# Substitutions in a nanobody against the UPF0102 protein EV211_11230

The target was the UPF0102 protein EV211_11230 from Clostridia.

Target sequence: MEDRKLIGNLGEELATGMLYAQGYEILERNFRCKLGEIDIVCAIGDGLVFVEVKTRTSLDHGRPVESVGAGKQHRIRRVAEYYMMTHGRQNADVDFQVIEIIVNQIDRAF

Starting nanobody sequence: QLQLVESGGGLVQAGGSMRLSCAASGSIIDYYMGWHRQAPGKQRELVAAIGGDATYYDDSVKGRFTISRDNTKNTVYLQMNSLKVEDTAVYYCARFEIVGNSRVYYWGQGTQVTVSS

Backbone model:
Amino acid sequence: MEDRKLIGNLGEELATGMLYAQGYEILERNFRCKLGEIDIVCAIGDGLVFVEVKTRTSLDHGRPVESVGAGKQHRIRRVAEYYMMTHGRQNADVDFQVIEIIVNQIDRAF
Amino acid sequence: QLQLVESGGGLVQAGGSMRLSCAASGSIIDYYMGWHRQAPGKQRELVAAIGGDATYYDDSVKGRFTISRDNTKNTVYLQMNSLKVEDTAVYYCARFEIVGNSRVYYWGQGTQVTVSS
């Protein structure tokens, strides 16, 4: 039983839906190569956006969004380079985003 | 500052072979390296790229061109076989990377390849 995996998968579904509703085109999900992976690759106009999705529950909220460490940032940029070169998008403008999803379930709320 | 120096270009008969070399003044092991070409009156286009264990080839050169590298010599190669007149262009070596949110290209000076019929 992988409760964290299920919650992570639901968070990625929500993030995908939010990006779609904002006018982004979803190009890939869970894009992987030997250098690492990117949760969502999407486009807006001629630009590419590489998205890391973080899903948190209960009392862990409040941590800084910039908790993506320098090592993971480096790997994400290398995976993005790989994506761009293998898909002929090497001239696209790039952006790196984090979508943090925080769920607060309040029992006995009334 | 990274310097990229291409060599190996020249005149070749159609159907012939040629090997281009690109010597880098610094390490290439952690970077995507590529060969681009620009024919007269045309835009510069990616021909082949190599990085990590991955390679990429434009459809027009698949099966004829092979990109490779020697990390100990900081050198990238383009083996070109079964050359066609349409392959005539200036060939540029490049290093591609993303720094922050910016695309960064380092270009060589180029080497002329002319394929005669």
């Amino acid at each position: 039983m992988e409760d964290r995996k299920l919650i992570g998968n639901l968070g990625e579904e929500l993030a995908t839906g939010m990006l779609y509703a904002q006018g982004y085109e979803i190009l890939e999900r869970n894009f992987r190569c030997k250098l690492g992976e990117i949760d969502i690759v999407c486009a807006i106009g001629d630009g590419l956006v590489f998205v890391e999705v973080k899903t948190r529950t209960s009392l862990d909220h409040g941590r800084p969004v910039e908790s993506v460490g320098a090592g993971k940032q480096h790997r994400i940029r290398r995976v993005a380079e790989y994506y761009m070169m293998t898909h002929g998008r090497q001239n696209a403008d790039v952006d790196f985003q984090v979508i943090e999803i925080i769920v607060n379930q309040i029992d006995r709320a009334f | 500052q990274l310097q990229l120096v291409e060599s190996g270009g020249g005149l070749v008969q159609a159907g012939g072979s040629m090997r281009l070399s690109c010597a880098a003044s610094g390490s290439i092991i952690d970077y995507y390296m590529g060969w681009h070409r620009q024919a007269p009156g045309k835009q510069r286009e990616l021909v082949a790229a190599i990085g990590g264990d991955a390679t990429y080839y434009d459809d027009s050169v698949k099966g004829r061109f092979t990109i490779s590298r020697d990390n100990t010599k900081n050198t990238v190669y383009l083996q070109m076989n079964s050359l066609k007149v349409e392959d005539t262009a200036v060939y540029y070596c490049a290093r591609f990377e993303i720094v922050g949110n910016s695309r960064v290209y380092y270009w060589g000076q180029g080497t002329q390849v002319t394929v005669s019929s």

All structures and effects on binding described here were predicted by computation, and none was measured in a laboratory.

Step 1. The starting nanobody served as the template, the best design so far, and received aspartate in place of Asn101. This CDR3 asparagine had formed a hydrogen bond with target Asp95. With the substitution made, the binder was predicted to bind worse, and the template was kept. The variant could not be placed reliably on the target, but repulsion between the new carboxylate and that of Asp95 was a plausible cause.

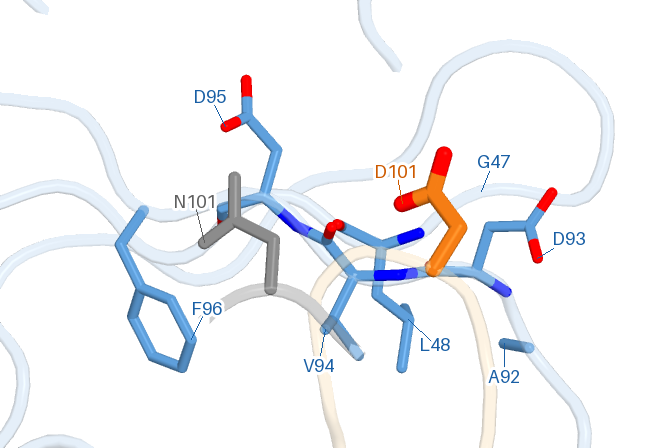
Aspartate (orange) in place of Asn101 (gray), overlaid on the template's pose, with target residues including Asp93, Val94 and Asp95 in blue. Throughout, dashed lines are the polar contacts of just the one model drawn; only those that persist from model to model count as bonds in the text.

Step 2. Alanine in place of Asp53 was combined with histidine in place of Ile98. In CDR2, Asp53 had formed a salt bridge with target Lys34. In CDR3, Ile98 had rested against target Glu81, Val94 and Phe96, its backbone hydrogen-bonded to Glu81. Were both substitutions made, the prediction indicated, binding would probably be compromised, so neither was retained. The new contacts were uncertain. Either the removal of the salt bridge or a polar ring beside two hydrophobic residues could have been responsible.

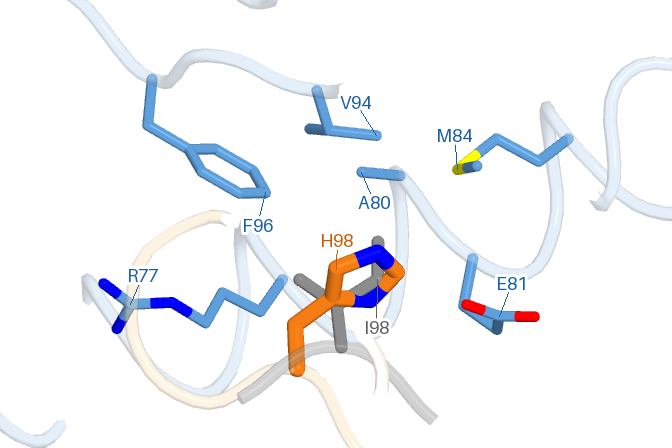
Histidine in place of Ile98, with target Glu81, Met84, Val94 and Phe96.

Step 3. Leucine was put in place of Asn101, the hydrogen-bonding partner of target Asp95. Binding was expected to be poorer, and the template stood. No dependable pose emerged. Since an uncharged replacement had also fared worse, repulsion could not be the whole explanation at this position, and the asparagine's polar amide or its influence on loop shape probably mattered.

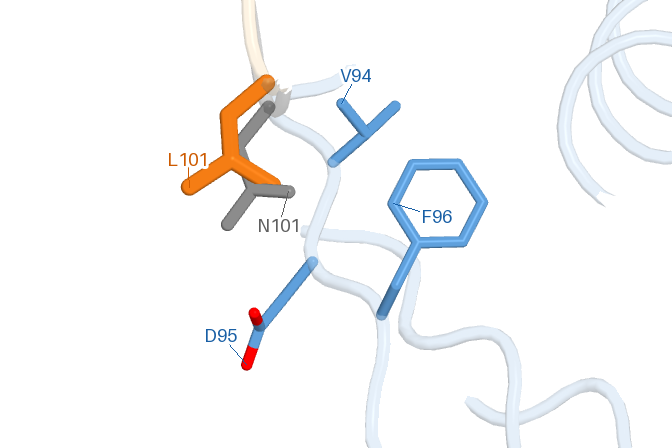
Leucine in place of Asn101, with target Val94, Asp95 and Phe96.

Step 4. Threonine in place of Asn101 was paired with aspartate in place of Tyr105. These CDR3 residues had made hydrogen bonds to target Asp95 and to the backbone of target Gln90, respectively. The variant's predicted affinity sank below that of the template, and it was set aside. Its binding geometry was unresolved. Both hydrogen bonds may have been disturbed, but the cost could not be divided between the substitutions.

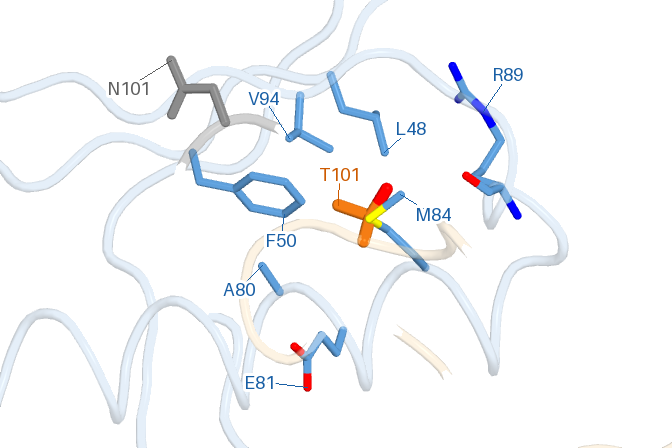
Threonine in place of Asn101, overlaid on the template's pose, with target Glu81, Met84, Arg89 and Val94.

Step 5. Threonine was introduced in place of Arg103 in CDR3. The arginine had lain against target Met84, Asn91 and Ala92, hydrogen-bonded to the backbone of the latter two, and formed a salt bridge with target Asp93. Relative to the template, the computed outcome was a loss, and arginine stayed. No reliable complex was obtained. A short, branched side chain presumably gave up the arginine's polar contacts, with nothing else in this variant to compensate.

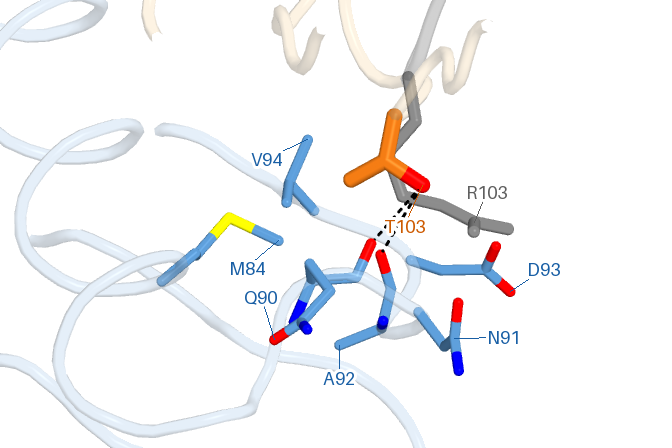
Threonine in place of Arg103, with target Met84, Asn91, Ala92 and Asp93.

Step 6. Tryptophan in place of Ile98 was combined with tyrosine in place of Arg103. The isoleucine had touched target Glu81, Val94 and Phe96, and the arginine had reached target Met84 and the loop from Asn91 to Asp93. With this pair, the binder was predicted to bind better, and the variant became the template. Trp98 kept the isoleucine's packing partners, added Met84 and hydrogen-bonded to Glu81. Tyr103 lay against Glu81 and Met84, its backbone bonded to that of Asn91. The broad indole seemed suited to spanning the target's helix and strand while offering a hydrogen bond donor, although neither substitution was tested alone.

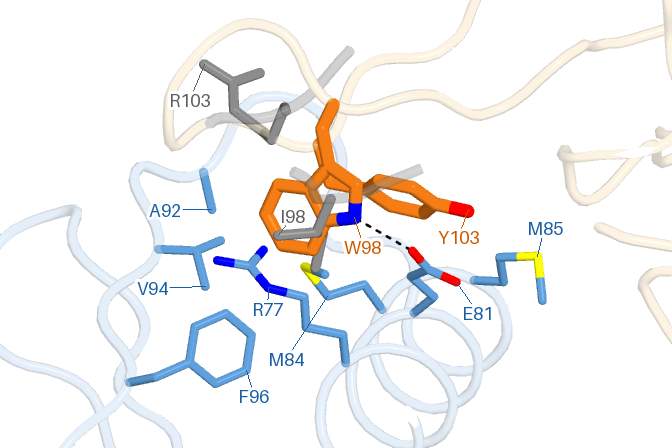
Tryptophan in place of Ile98 and tyrosine in place of Arg103, with target Glu81, Met84, Val94 and Phe96.

Step 7. Tryptophan in place of Asp30 accompanied glutamine in place of Tyr105. Asp30, in CDR1, had made no consistent contact, whereas Tyr105 had touched target Gln90 and hydrogen-bonded to the backbone of target Met84. Were these substitutions made, modelled binding would probably be about the same, so the template was unchanged. The backbone of Trp30 bonded to target Arg78, and Gln105 bonded to target Asn91, while binder Tyr103 lost its backbone bond to that residue. Such gains and losses may have cancelled.

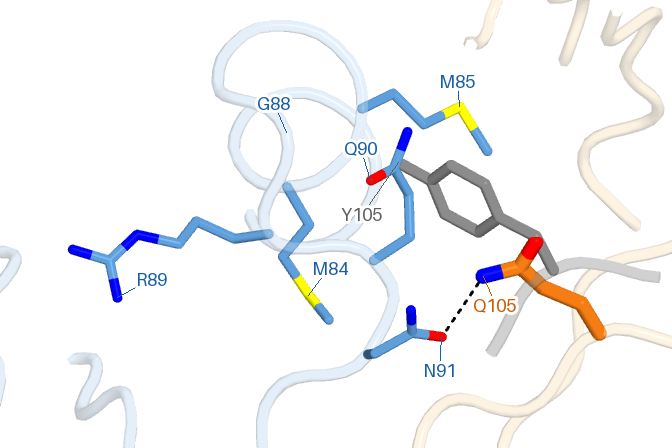
Glutamine in place of Tyr105, with target Met84, Gln90 and Asn91.

Step 8. Lysine was put in place of Tyr32, and methionine in place of Ser102. The CDR1 tyrosine had rested on Glu81 and Met85 of the target helix, and the CDR3 serine had only grazed target Asn91, Ala92 and Asp93. Binding was expected to be far poorer, and the pair was dropped. The variant had no well-defined pose. A flexible, charged lysine may have been a poor replacement for a ring over Met85, or the longer methionine may have crowded the target loop.

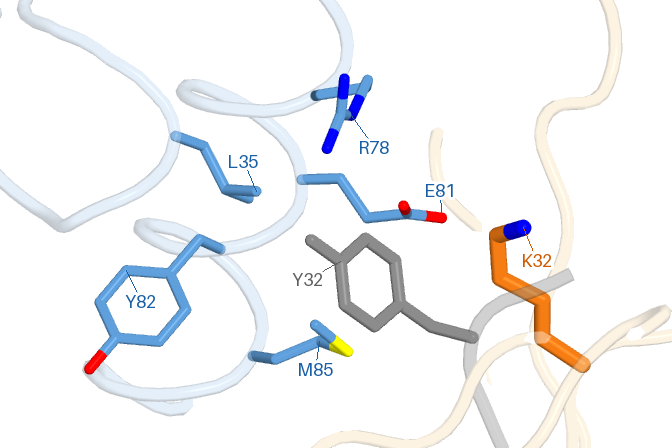
Lysine in place of Tyr32, with target Leu35, Glu81, Tyr82 and Met85.

Step 9. Isoleucine in place of the binder's Phe96 was paired with tyrosine in place of Asn101. In the template, this CDR3 phenylalanine touched target Met85, and Asn101 shared a backbone hydrogen bond with target Val94. The variant's predicted affinity fell far below that of the template, which was retained. Its contacts could not be assigned. The result was consistent with a preference for asparagine at position 101, although removing the aromatic ring beside Met85 could also have explained it.

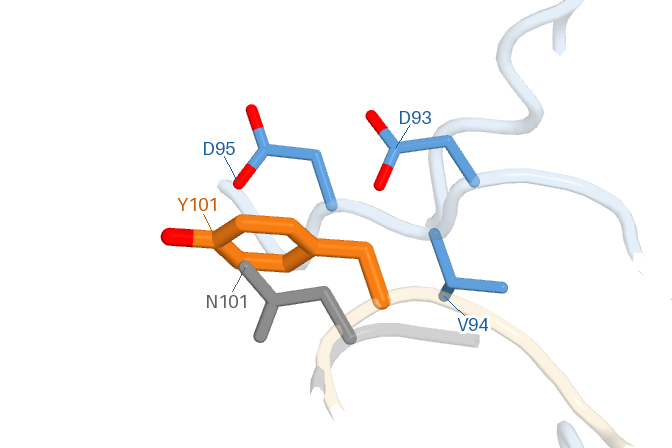
Tyrosine in place of Asn101, overlaid on the template's pose, with target Asp93, Val94 and Asp95.

Step 10. The binder received tryptophan in place of Phe96 and aspartate in place of Tyr105. The phenylalanine had contacted target Met85, and the tyrosine had engaged target Gln90 and the backbone of Met84. Against the template, the computed outcome was a large loss, and neither substitution was kept. No trustworthy pose was available. The larger ring may have fitted badly, or a short acid may have been unable to replace the tyrosine's packing and hydrogen bonding.

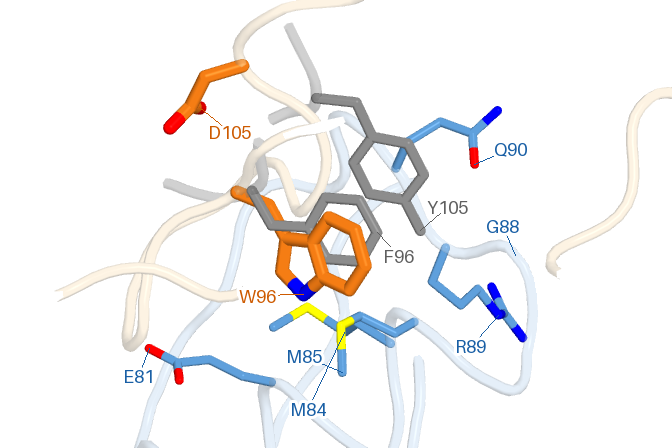
Tryptophan in place of Phe96 and aspartate in place of Tyr105, overlaid on the template's pose, with target Met84, Met85 and Gln90.

Step 11. Arginine in place of Tyr56 was combined with aspartate in place of Tyr103. Tyr56, in CDR2, had lain against target Tyr82 and Thr86. Tyr103 had touched target Glu81 and Met84 and bonded to Asn91 through the backbone. So altered, the binder was predicted to bind far worse, and the template stood. The arrangement of the complex was uncertain. Both substitutions brought charge to packing surfaces, and an acid near Glu81 may have been repelled.

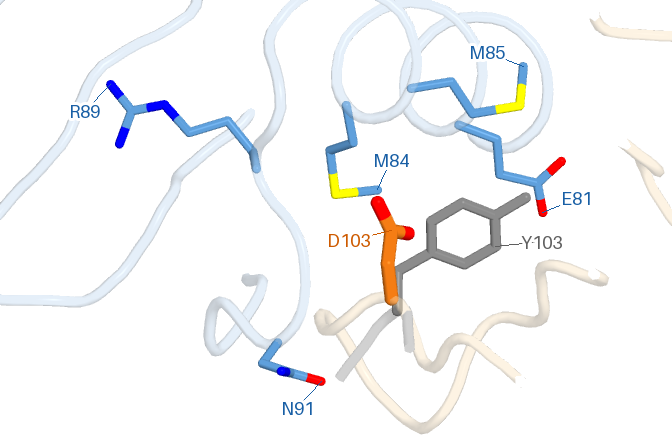
Aspartate in place of Tyr103, overlaid on the template's pose, with target Glu81, Met84 and Asn91.

Step 12. Tryptophan in place of Ser102 accompanied glutamate in place of Tyr103. The serine had lightly brushed the target loop from Asn91 to Asp93, and the tyrosine ring had lain on target Glu81 and Met84. Predicted affinity dropped far below the template's, and the variant was discarded. It could not be positioned with confidence. An acid near Glu81 was again a possible cause, as was the bulk of tryptophan beside the loop.

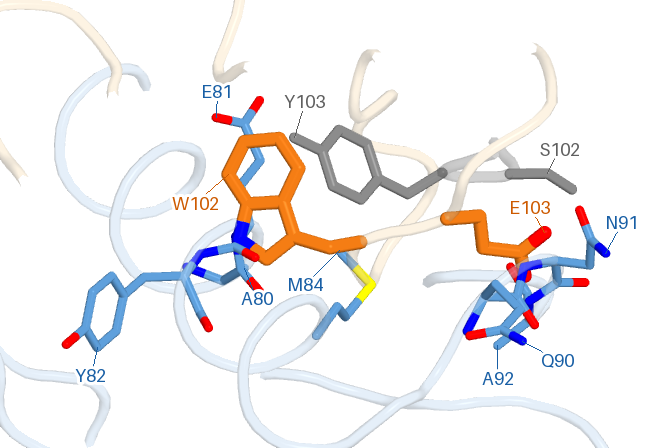
Tryptophan in place of Ser102 and glutamate in place of Tyr103, overlaid on the template's pose, with target Glu81, Met84, Asn91 and Ala92.

Step 13. Methionine was put in place of Gly51, a CDR2 residue with no persistent target contact. Compared with the template, the modelled outcome was a loss, and glycine was kept. The variant's pose was unsettled, and contacts did not explain the result. The loop may have depended on the small size or backbone freedom of glycine.

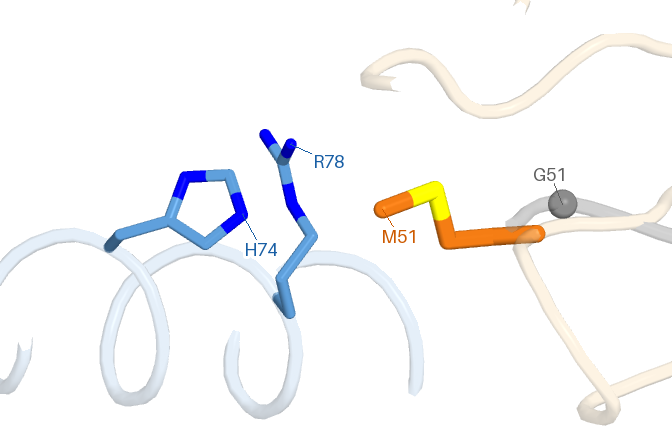
Methionine in place of Gly51, with target His74 and Arg78.

Step 14. Glutamine in place of Asp53 was paired with tyrosine in place of Trp98. The aspartate had made only glancing contact with target Lys34 and Leu35. The tryptophan had packed against target Glu81, Met84, Val94 and Phe96, with a hydrogen bond to Glu81. Were both made, predicted binding would probably be severely compromised, so the template remained. No reliable contacts emerged. The more extensive role of Trp98 suggested, without proving, that a smaller ring could not reproduce the indole's fit.

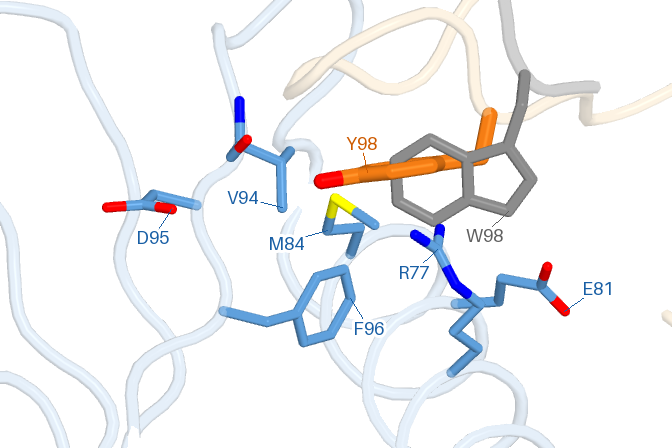
Tyrosine in place of Trp98, overlaid on the template's pose, with target Glu81, Met84, Val94 and Phe96.

Step 15. Tyrosine was introduced in place of Ala49, and arginine in place of Trp98. The CDR2 alanine had touched target Met85, while the tryptophan had spanned target Glu81, Met84, Val94 and Phe96. Binding was expected to be much poorer, and neither substitution was carried forward. The pose was indeterminate. Although arginine could in principle pair with Glu81, it probably suited the hydrophobic neighbours poorly. The separate effect of Tyr49 was unknown.

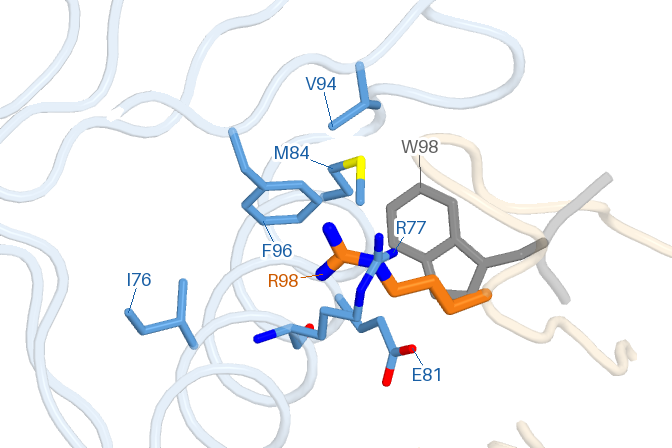
Arginine in place of Trp98, overlaid on the template's pose, with target Arg77, Glu81, Met84, Val94 and Phe96.

Step 16. Glutamine in place of Asp30 was combined with phenylalanine in place of Ala49. The aspartate had lacked a regular partner, and the alanine had touched target Met85. With these substitutions, the binder was predicted to bind far better, and it became the template. Gln30 made no lasting contact, whereas Phe49 lay across target Tyr82, Met85 and Thr86. Target Arg78 also gained a hydrogen bond from binder Tyr32 and a salt bridge with binder Asp53. Fuller coverage of the helix by the phenyl ring was the likeliest reason, though a contribution from Gln30 could not be excluded.

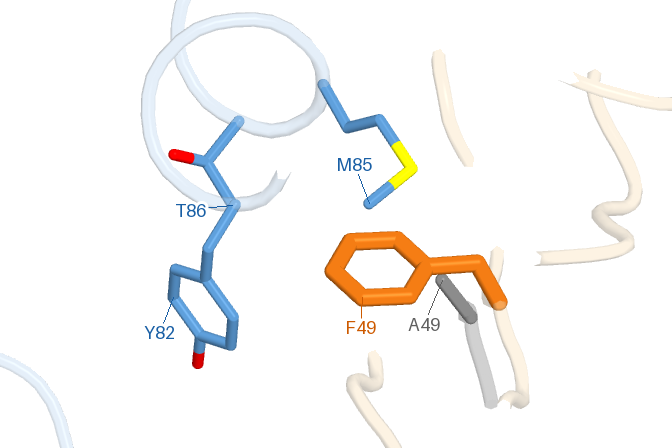
Phenylalanine in place of Ala49, with target Tyr82, Met85 and Thr86.

Step 17. Tryptophan was put in place of Tyr56, which in this template rested on target Thr86. Were this substitution made, computed binding would probably be impaired, and tyrosine was therefore retained. Trp56 touched both Tyr82 and Thr86 of the target, and the binder's framework residue Leu46 regained contact with target Met85. These added contacts did not account for the decline.

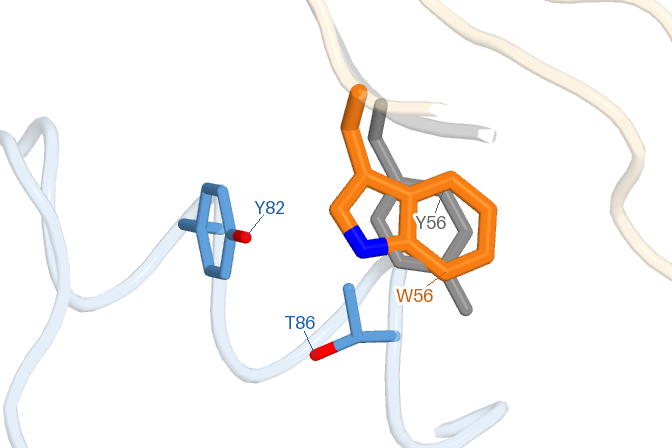
Tryptophan in place of Tyr56, with target Tyr82 and Thr86.

Step 18. Alanine was introduced in place of Tyr103, which had touched target Glu81, Met84 and Met85 and shared a backbone hydrogen bond with target Asn91. Binding was expected to be better, and the variant became the template. Ala103 preserved the Met84 contact and the backbone bond. Binder Phe96 now reached target Glu81, and binder Tyr32 reached target Tyr82 and the backbone of Arg78, although binder Asp53 lost its salt bridge. Removing the ring may have let the other aromatic residues settle against the helix.

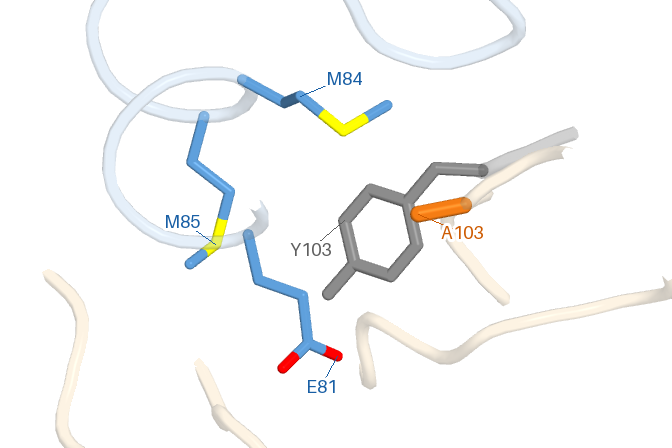
Alanine in place of Tyr103, with target Glu81, Met84 and Met85.

Step 19. Leucine in place of Val104 was paired with phenylalanine in place of Tyr105. In CDR3, the valine had contacted target Asn91, and the tyrosine had lain against target Met85 and Gln90. The variant's predicted affinity sank far below that of the template, which was kept. No dependable pose was found, and the earlier contacts did not explain so large an effect from such conservative substitutions. The valine's branching or the tyrosine's hydroxyl may have supported the loop's shape.

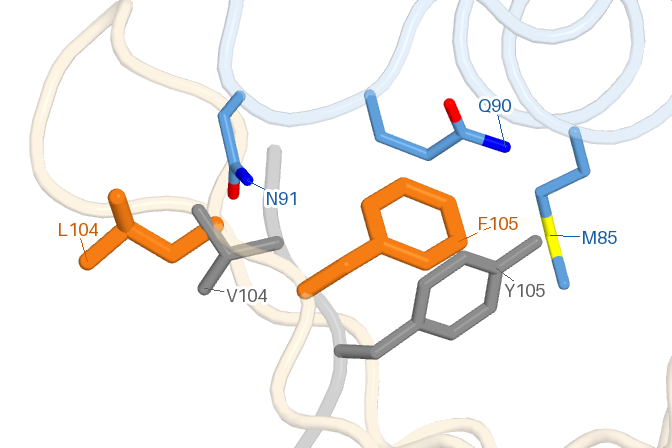
Leucine in place of Val104 and phenylalanine in place of Tyr105, with target Met85, Gln90 and Asn91.

The best design overall was that of step 18, with glutamine in place of Asp30, phenylalanine in place of Ala49, tryptophan in place of Ile98 and alanine in place of Arg103. It was predicted to bind far better than the starting nanobody, and its interface was modelled with confidence.

Final sequence: QLQLVESGGGLVQAGGSMRLSCAASGSIIQYYMGWHRQAPGKQRELVAFIGGDATYYDDSVKGRFTISRDNTKNTVYLQMNSLKVEDTAVYYCARFEWVGNSAVYYWGQGTQVTVSS

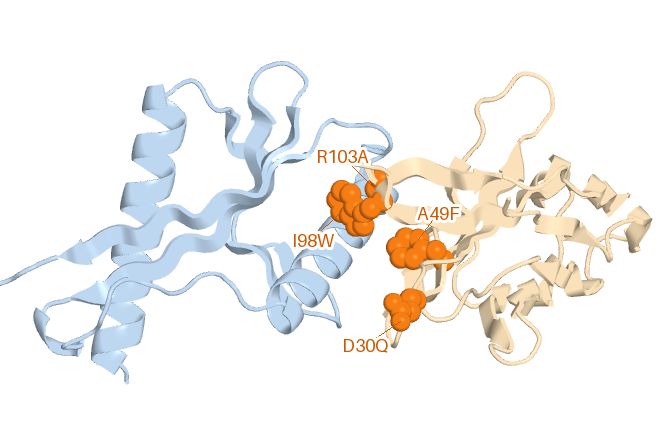
The whole final complex, with the target in pale blue, the binder in pale orange and the side chains that differ from the start as orange spheres.

Taken together, the predictions favoured a binder that covered the target helix from Arg77 to Thr86 with aromatic side chains. Binder Tyr32, Phe49, Phe96 and Tyr105 surrounded target Met85, and binder Tyr56 met target Tyr82 and Thr86. At binder position 98 they favoured tryptophan, which hydrogen-bonded to target Glu81 while reaching Val94 and Phe96 on the target strand. Along the target segment from Asn91 to Val94, the preference was for compact binder residues (Asn101, Ser102, Ala103 and Val104), with hydrogen bonds made to the target backbone. Binder position 30 appeared tolerant.

Single substitutions argued against aspartate or leucine at binder position 101, methionine at 51, tryptophan at 56 and, in the starting design, threonine at 103. With less certainty, because the substitutions came in pairs, the predictions also disfavoured acids at 103 or 105, positive charges at 32, 56 or 98, and replacement of the binder's Phe96. They favoured rings fitted to the helix and small residues beside the target loop over added bulk as such.